# Side-chain requirements of a minibinder against Mytilus R-type lectin 1

The target was R-type lectin 1 from the mussel Mytilus, possibly a single domain of the protein. Its site comprised an exposed strand near the C-terminus, neighbouring hydrophobic side chains and the surrounding loops.

Target sequence: MVDVAAGKYFIQNKLNGFRLFYNDDREDLGCFDGEMFEDQLWFISKKSNGYYSIVRDRKHLCYDGCALSMTDVARDNSLWVFEEDGDNKGFVRIINKVYNDNVFYAADEDELNGSGDENDDQVWLLIRKSD

Starting 94-residue minibinder: QLFYPDVSEEEAERLAEEGRRYIEEHREEVEEAEREEEEEEEGEAGSAGVLDLDNPVVARFLERYGLSTFFKLLNRGYSIREILAAFRVYERSQ

Co-folded model of the target and the binder:
Amino acid sequence: MVDVAAGKYFIQNKLNGFRLFYNDDREDLGCFDGEMFEDQLWFISKKSNGYYSIVRDRKHLCYDGCALSMTDVARDNSLWVFEEDGDNKGFVRIINKVYNDNVFYAADEDELNGSGDENDDQVWLLIRKSD
Amino acid sequence: QLFYPDVSEEEAERLAEEGRRYIEEHREEVEEAEREEEEEEEGEAGSAGVLDLDNPVVARFLERYGLSTFFKLLNRGYSIREILAAFRVYERSQ
Repeated sequence: MVDVAAGKYFIQNKLNGFRLFYNDDREDLGCFDGEMFEDQLWFISKKSNGYYSIVRDRKHLCYDGCALSMTDVARDNSLWVFEEDGDNKGFVRIINKVYNDNVFYAADEDELNGSGDENDDQVWLLIRKSD
Repeated sequence: QLFYPDVSEEEAERLAEEGRRYIEEHREEVEEAEREEEEEEEGEAGSAGVLDLDNPVVARFLERYGLSTFFKLLNRGYSIREILAAFRVYERSQ
């Protein structure tokens, strides 16, 4: 388990370089490979049960076993852990508490989701910006 | 709001190859600089898996070479600590 200090982070995919974003006005959750913008900045914090929330625009990243989405209401399926990848030191997998699925982004398919299978598109760099 | 100038994909690849060569040509100095950094960061466990933009060495690297260059070095298997150590070695030699 990786210990992630509370703060604001960009979350960038190792394989393709895309960064996770959420634009609340468009209700658009996705990944972007261009410039760094504020809709790519996520607040990550550890909860009392030891799991993490990943928040943007007061909404929580959540996963229901079929799709990633954003929710107003924190639930167990909006809780995550970070694990350092054994083969890609300095990168982490983002794992859902309920399903143990890894967040992935497949750039060729423009597909952002969770998977129970381990693949190279599930490895992310956390880029901290404390302010 | 948090913008560092970046470089083209082609330039990032060139700069990353130059960085790889520099690290391997100066391996002993880089390893020594890594040890110095570890001593300064004793008691902080969080540098694995996290690139900290508030670190002034990180900020200087990104301003000069861009995030794409850093990322390509990571993908070649160099650690965050190793890349920053090499950059400090380079800066001292200038």

All structures and outcomes described here were computed from predicted interfaces, not measured. Initially, binder loop residues 49–54 ran along target L125–S130, helix 3 presented L67, F71, L74 and N75, and the binder's N-terminus lay against target M36–E38. Each mutant was made from the best binder so far, termed the baseline, and compared with it.

## 1. G49K+L51S

Binder G49 formed a backbone hydrogen bond with target L126, while L51 bonded to the L126 and R128 backbones and packed against L125 and I127. The mutant came out behind in the prediction. K49 found no stable partner and S51 kept only the R128 bond, suggesting a loosened strand pairing to which either mutation could have contributed.

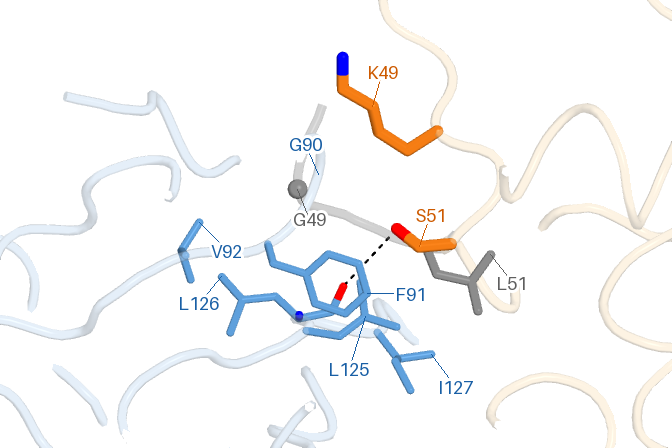
G49K+L51S near target G90–V92 and L125–I127, with old side chains in gray, new ones in orange and target residues in blue. Here and below, any dashes link polar atoms that lie close in one sampled model; the text goes by what most predictions agree on, which may be fewer bonds.

## 2. F3Y

Binder F3 rested against target M36 and F37. Adding a hydroxyl was predicted to be harmless, and the baseline stood. Y3 kept M36 and exchanged F37 for target F10 and K129, apparently an even trade.

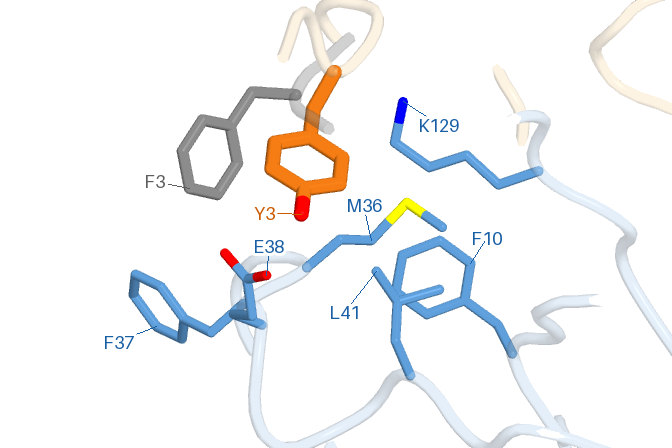
F3Y beside target F10, M36, F37 and K129.

## 3. F3R+L51I

Binder F3 lay on target M36 and F37, and L51 on L125 and I127. The pair of mutations was inferior by the score. R3 formed a salt bridge with target E35, and I51 lost I127. The new charge pair probably did not repay the lost hydrophobic packing.

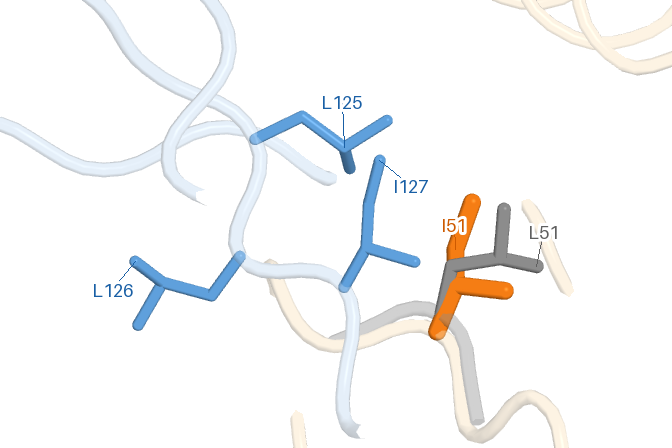
L51I with target L125, L126 and I127.

## 4. V50A

Binder V50 contacted target L126. Shortening it left the prediction about level, so valine stayed. A50 still reached L126, which may have sufficed, although binder G49 lost its backbone bond and D52 its salt bridge to target R128.

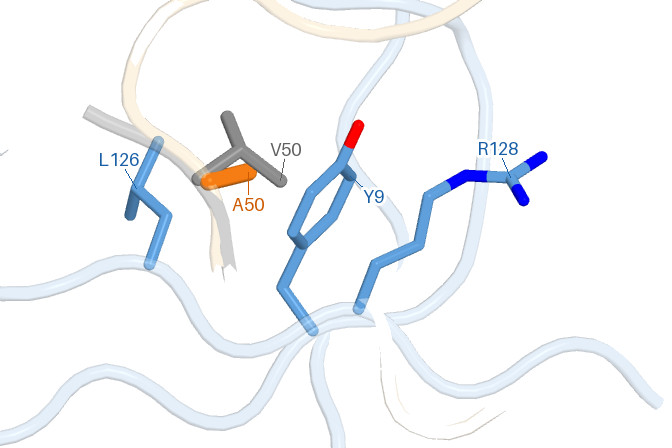
V50A near target Y9, L126 and R128.

## 5. F71Y

On helix 3, binder F71 sat among target Q12, K14, G17, F91 and L125. The calculation disfavored tyrosine. Y71 hydrogen-bonded to the target backbone at N13, K14 and G17 but left F91 and L125, implying that the hydrophobic side of this pocket mattered more.

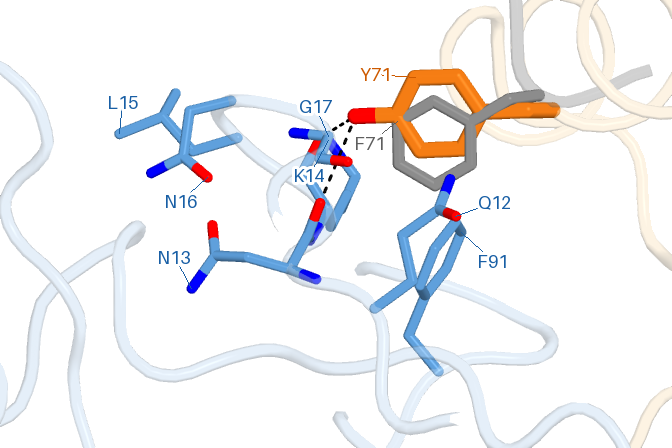
F71Y with target Q12–G17 and F91.

## 6. L51I

The side chain of binder L51 spanned target L125 and I127. Its isomer was predicted to be harmful. I51 preserved both backbone bonds but lost I127, and binder F3 parted from target F37. Branching nearer the backbone probably gave the wrong shape to cover both strand residues.

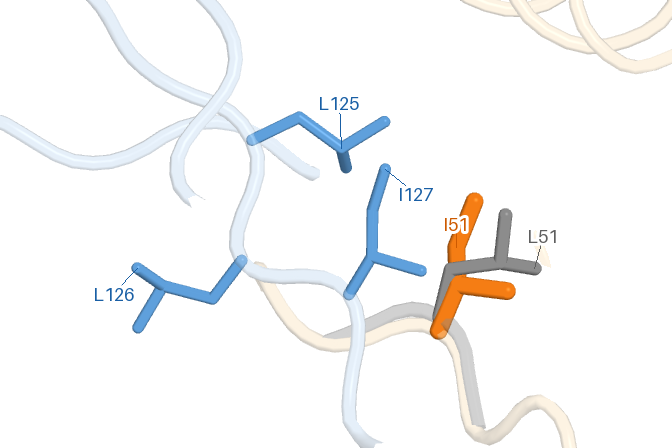
L51I against the target strand at L125–I127.

## 7. L67Q

Binder L67, on helix 3, covered target M36 and I127. By the model, the mutant was less likely to bind. Q67 gave up both for a hydrogen bond to target Q12, and binder F71 lost target F91. A polar amide seemed poorly suited to this greasy patch.

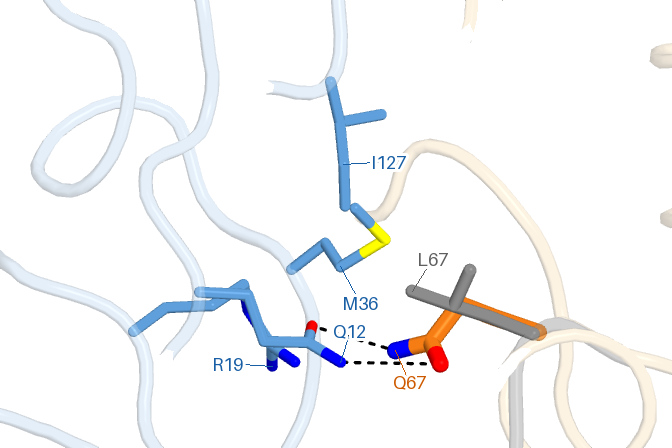
L67Q among target Q12, R19, M36 and I127.

## 8. V50F

Binder V50, which leaned on target L126, was enlarged. The calculation showed no clear preference, and the baseline was retained. F50 added target V4, but binder G49, D52 and L74 each lost an interaction. Since alanine was also tolerated, size appeared to matter little here.

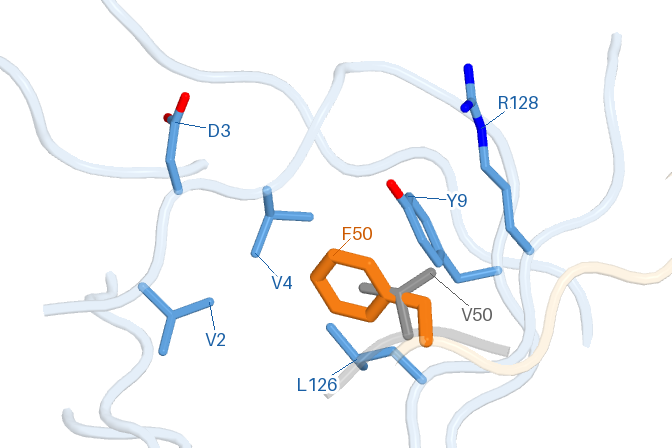
V50F near target V4, Y9, L126 and R128.

## 9. F71I

Isoleucine replaced the binder ring lodged between target Q12, K14, G17, F91 and L125. This mutant was inferior by the score. I71 only grazed Q12 and L125, and binder L67 lost target M36. Hydrophobicity apparently was not enough without the ring's reach.

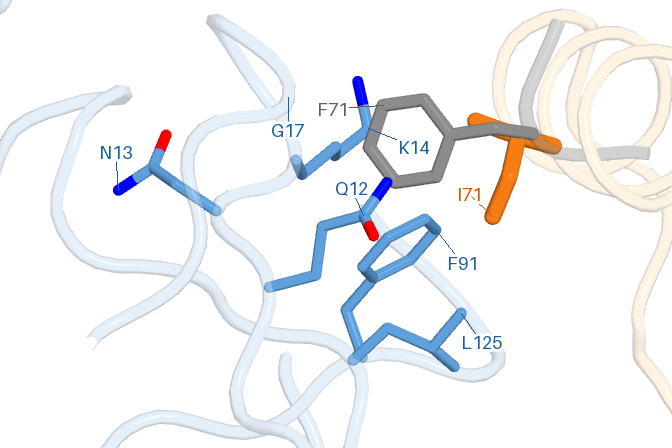
F71I with target Q12, K14, G17, F91 and L125.

## 10. L2I+L74K

Binder L2 brushed target M36 and K129, while L74 packed against F91 and L125. The combination fell behind in the prediction. I2 met target F10 and L41; K74 contacted G90, F91 and the K89 backbone. Target L125 lost both binder L51 and residue 74, a plausible cost, though neither mutation was tested alone.

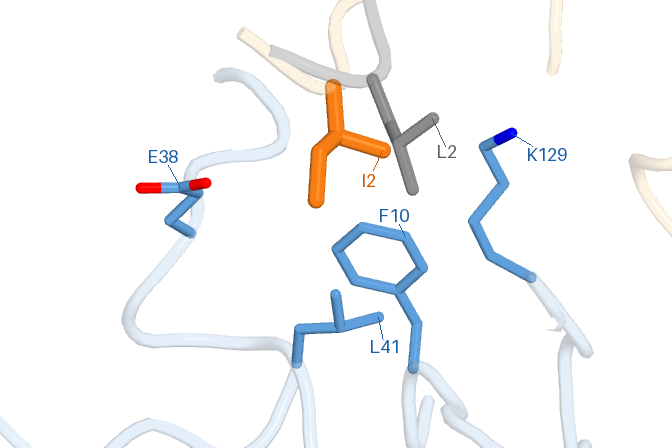
L2I near target F10, E38, L41 and K129.

## 11. L2R

Binder L2 had only glancing contact with target M36 and K129. Arginine was predicted to be harmless but was not adopted. R2 had no lasting partner, while binder F3 gained target E38 and L41. In this baseline, position 2 probably had little to lose.

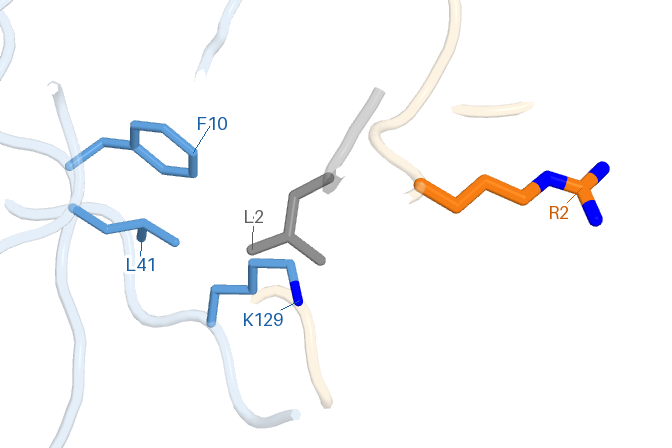
L2R beside target F10, L41 and K129.

## 12. L2F+L51R

Binder L2 skimmed target M36 and K129, whereas L51 was seated along L125–R128. The calculation strongly disfavored this mutant. It could not be placed reliably on the target, so no contacts explain the result. A charge at hydrophobic position 51 is a plausible cause, but L2F cannot be excluded.

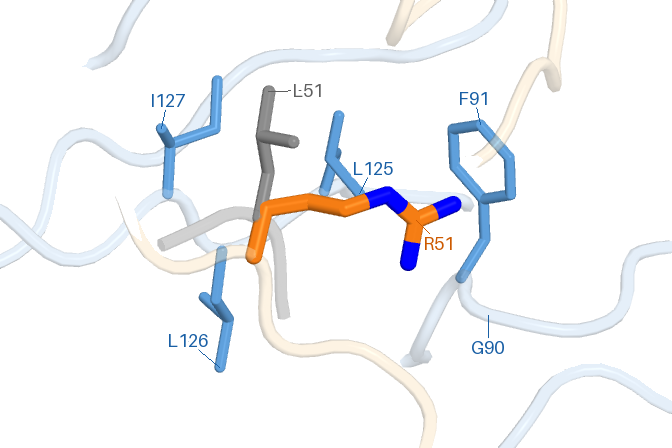
L51R with target G90, F91 and L125–I127.

## 13. G49F

Binder G49 offered only its backbone bond to target L126. Phenylalanine came out ahead in the prediction and entered the baseline. That bond disappeared, but F49 packed against target V2, E84, G90 and V92, probably burying a surface that glycine could not reach.

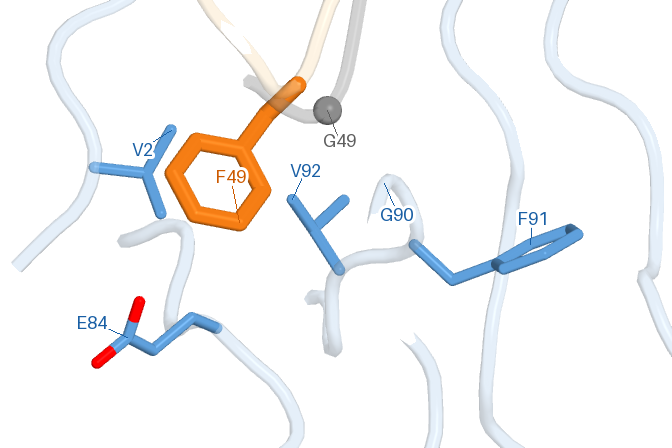
G49F among target V2, E84, G90 and V92.

## 14. F3Y+N75Q

Binder F3 now touched target F10, M36, F37 and K129, and N75 packed against and hydrogen-bonded to K14. The mutant was superior by the score, and both mutations were carried forward. Q75 bonded to the K14 backbone. Y3 disengaged, while binder L2 took over target F10, M36 and F37. Either rearrangement may have helped; F3Y alone had been neutral, but on an earlier baseline.

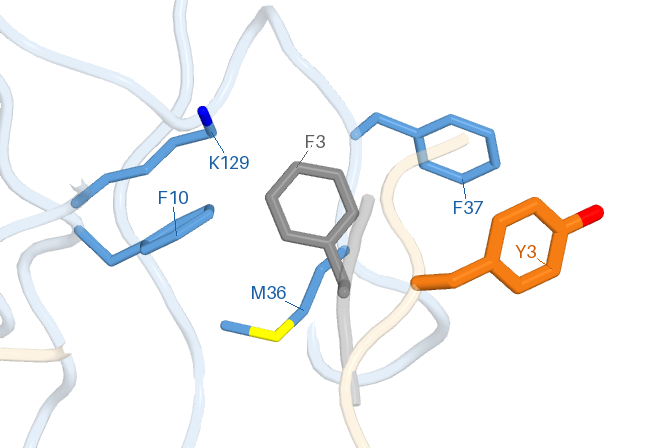
F3Y near target F10, M36, F37 and K129.

## 15. F71Y

Binder F71 still contacted target Q12, K14, G17, F91 and L125. On this baseline, tyrosine was predicted to be very harmful. Y71 again traded F91 and L125 for backbone hydrogen bonds, presumably at the same cost in packing. The contacts did not explain the larger penalty.

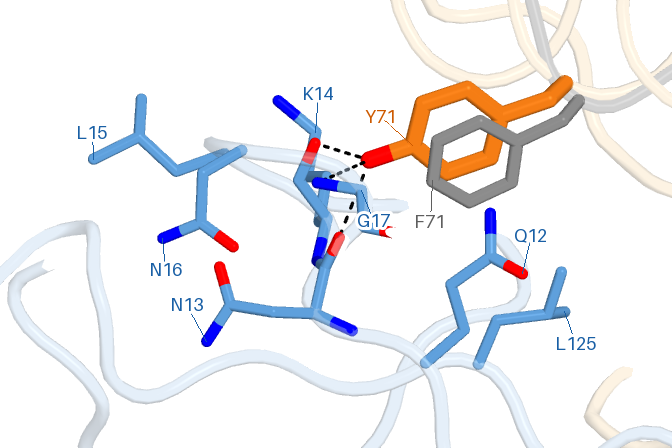
F71Y with target Q12–G17 and L125.

## 16. S79G

Binder S79, in the loop before helix 4, lay against target K89. Removing its side chain was predicted to be helpful, and this mutant became the baseline. G79 scarcely met K89, but binder I80 gained target G90. Glycine's small size or flexibility may have let its neighbour settle closer.

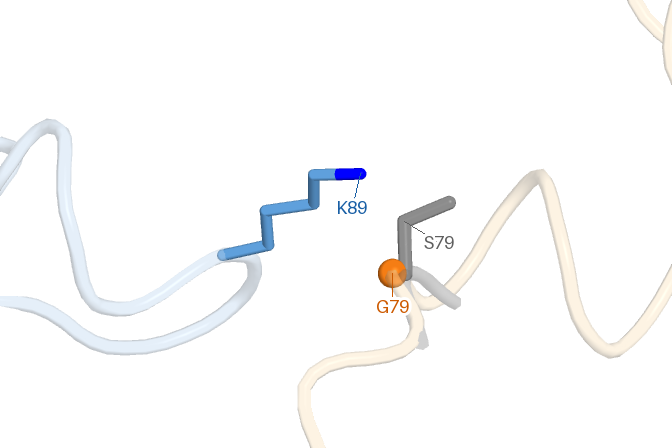
S79G beside target K89.

## 17. F49Y+F71H

Binder F49 covered target V2, E84, G90 and V92, and F71 filled the pocket between K14 and L125. The model judged the mutant less likely to bind. Y49 kept its contacts and added a hydrogen bond to E84. H71 bonded to target Q12, N13 and K14 but lost G17 and L125, while binder L2 left target M36 and F37. Histidine seemed the likelier liability, though it was not isolated.

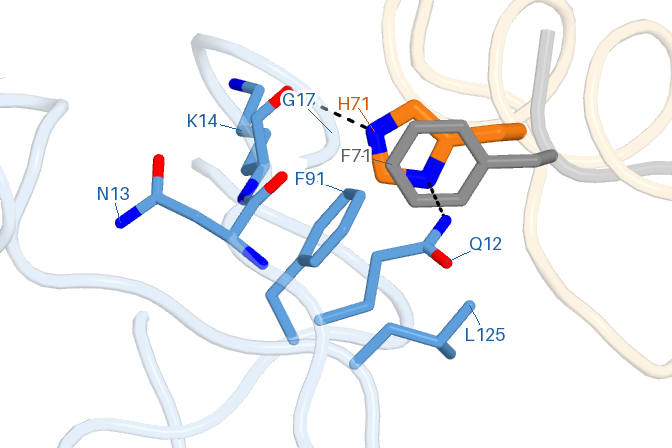
F71H among target Q12–K14, G17, F91 and L125.

## 18. F71R

Binder F71 bridged target Q12, K14 and G17 to F91 and L125. Arginine came out far behind in the prediction. R71 kept the first group and bonded to the K14 backbone but lost the hydrophobic pair. Every replacement here had weakened contact with L125, suggesting a need for a nonpolar ring.

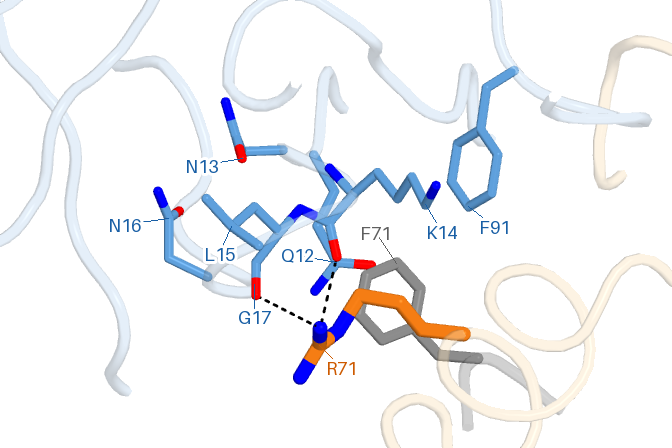
F71R with target Q12–G17 and F91.

## 19. L2Q+G79A

Binder L2 now nestled among target F10, M36, F37, E38 and L41, with a backbone bond to M36, while G79 grazed K89. The calculation disfavored the pair. Q2 only brushed target E35 and M36, and binder Y4 lost target F10 and M36. A79 still grazed K89, but binder I80 left target G90. Lost packing at either site could have been responsible.

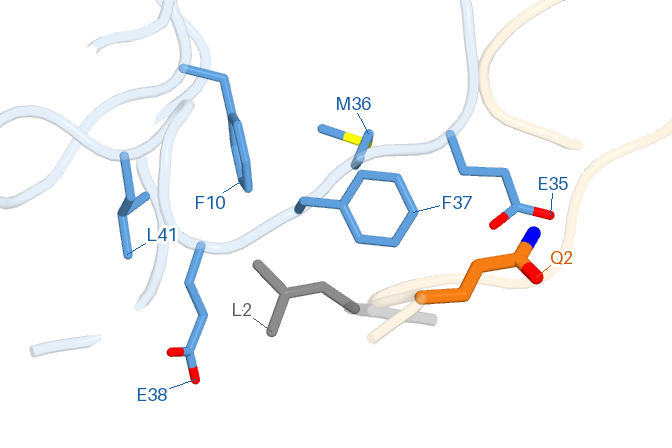
L2Q near target F10, E35–E38 and L41.

## What the predictions favored

The best design carried F3Y+G49F+N75Q+S79G. It was far superior to the start by the score, and its interface was predicted with confidence.

Final sequence: QLYYPDVSEEEAERLAEEGRRYIEEHREEVEEAEREEEEEEEGEAGSAFVLDLDNPVVARFLERYGLSTFFKLLQRGYGIREILAAFRVYERSQ

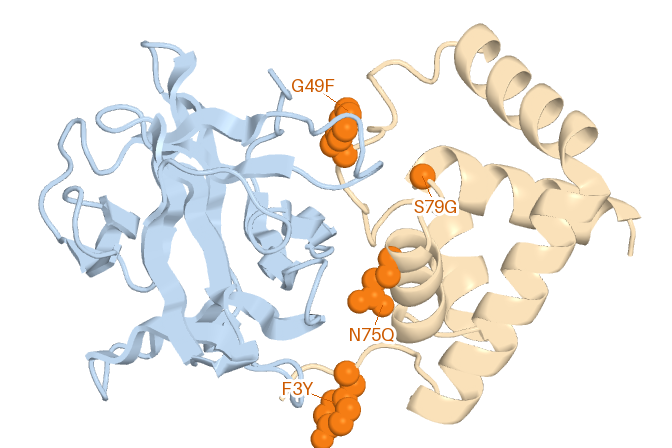
The final complex, with the target in pale blue, the binder in pale orange and side chains differing from the start as orange spheres.

The predictions favored a binder loop paired with the target backbone at L126 and R128, with leucine at 51 covering target L125 and I127 and phenylalanine at 49 reaching target V2 and V92. Binder D52 and L53 extended this contact, but were never varied. On helix 3, the preference was for phenylalanine at 71 and leucine at 67, with L74 and Q75 supported only by double mutants. Glycine was favored at 79, and leucine appeared useful at 2 once it occupied the patch around target F10 and F37. Position 50 accepted both small and large nonpolar side chains.

The calculations argued against isoleucine at 51 or 71, and against polar or charged replacements at the hydrophobic anchors. New hydrogen bonds at 67 and 71 did not compensate for the packing they displaced.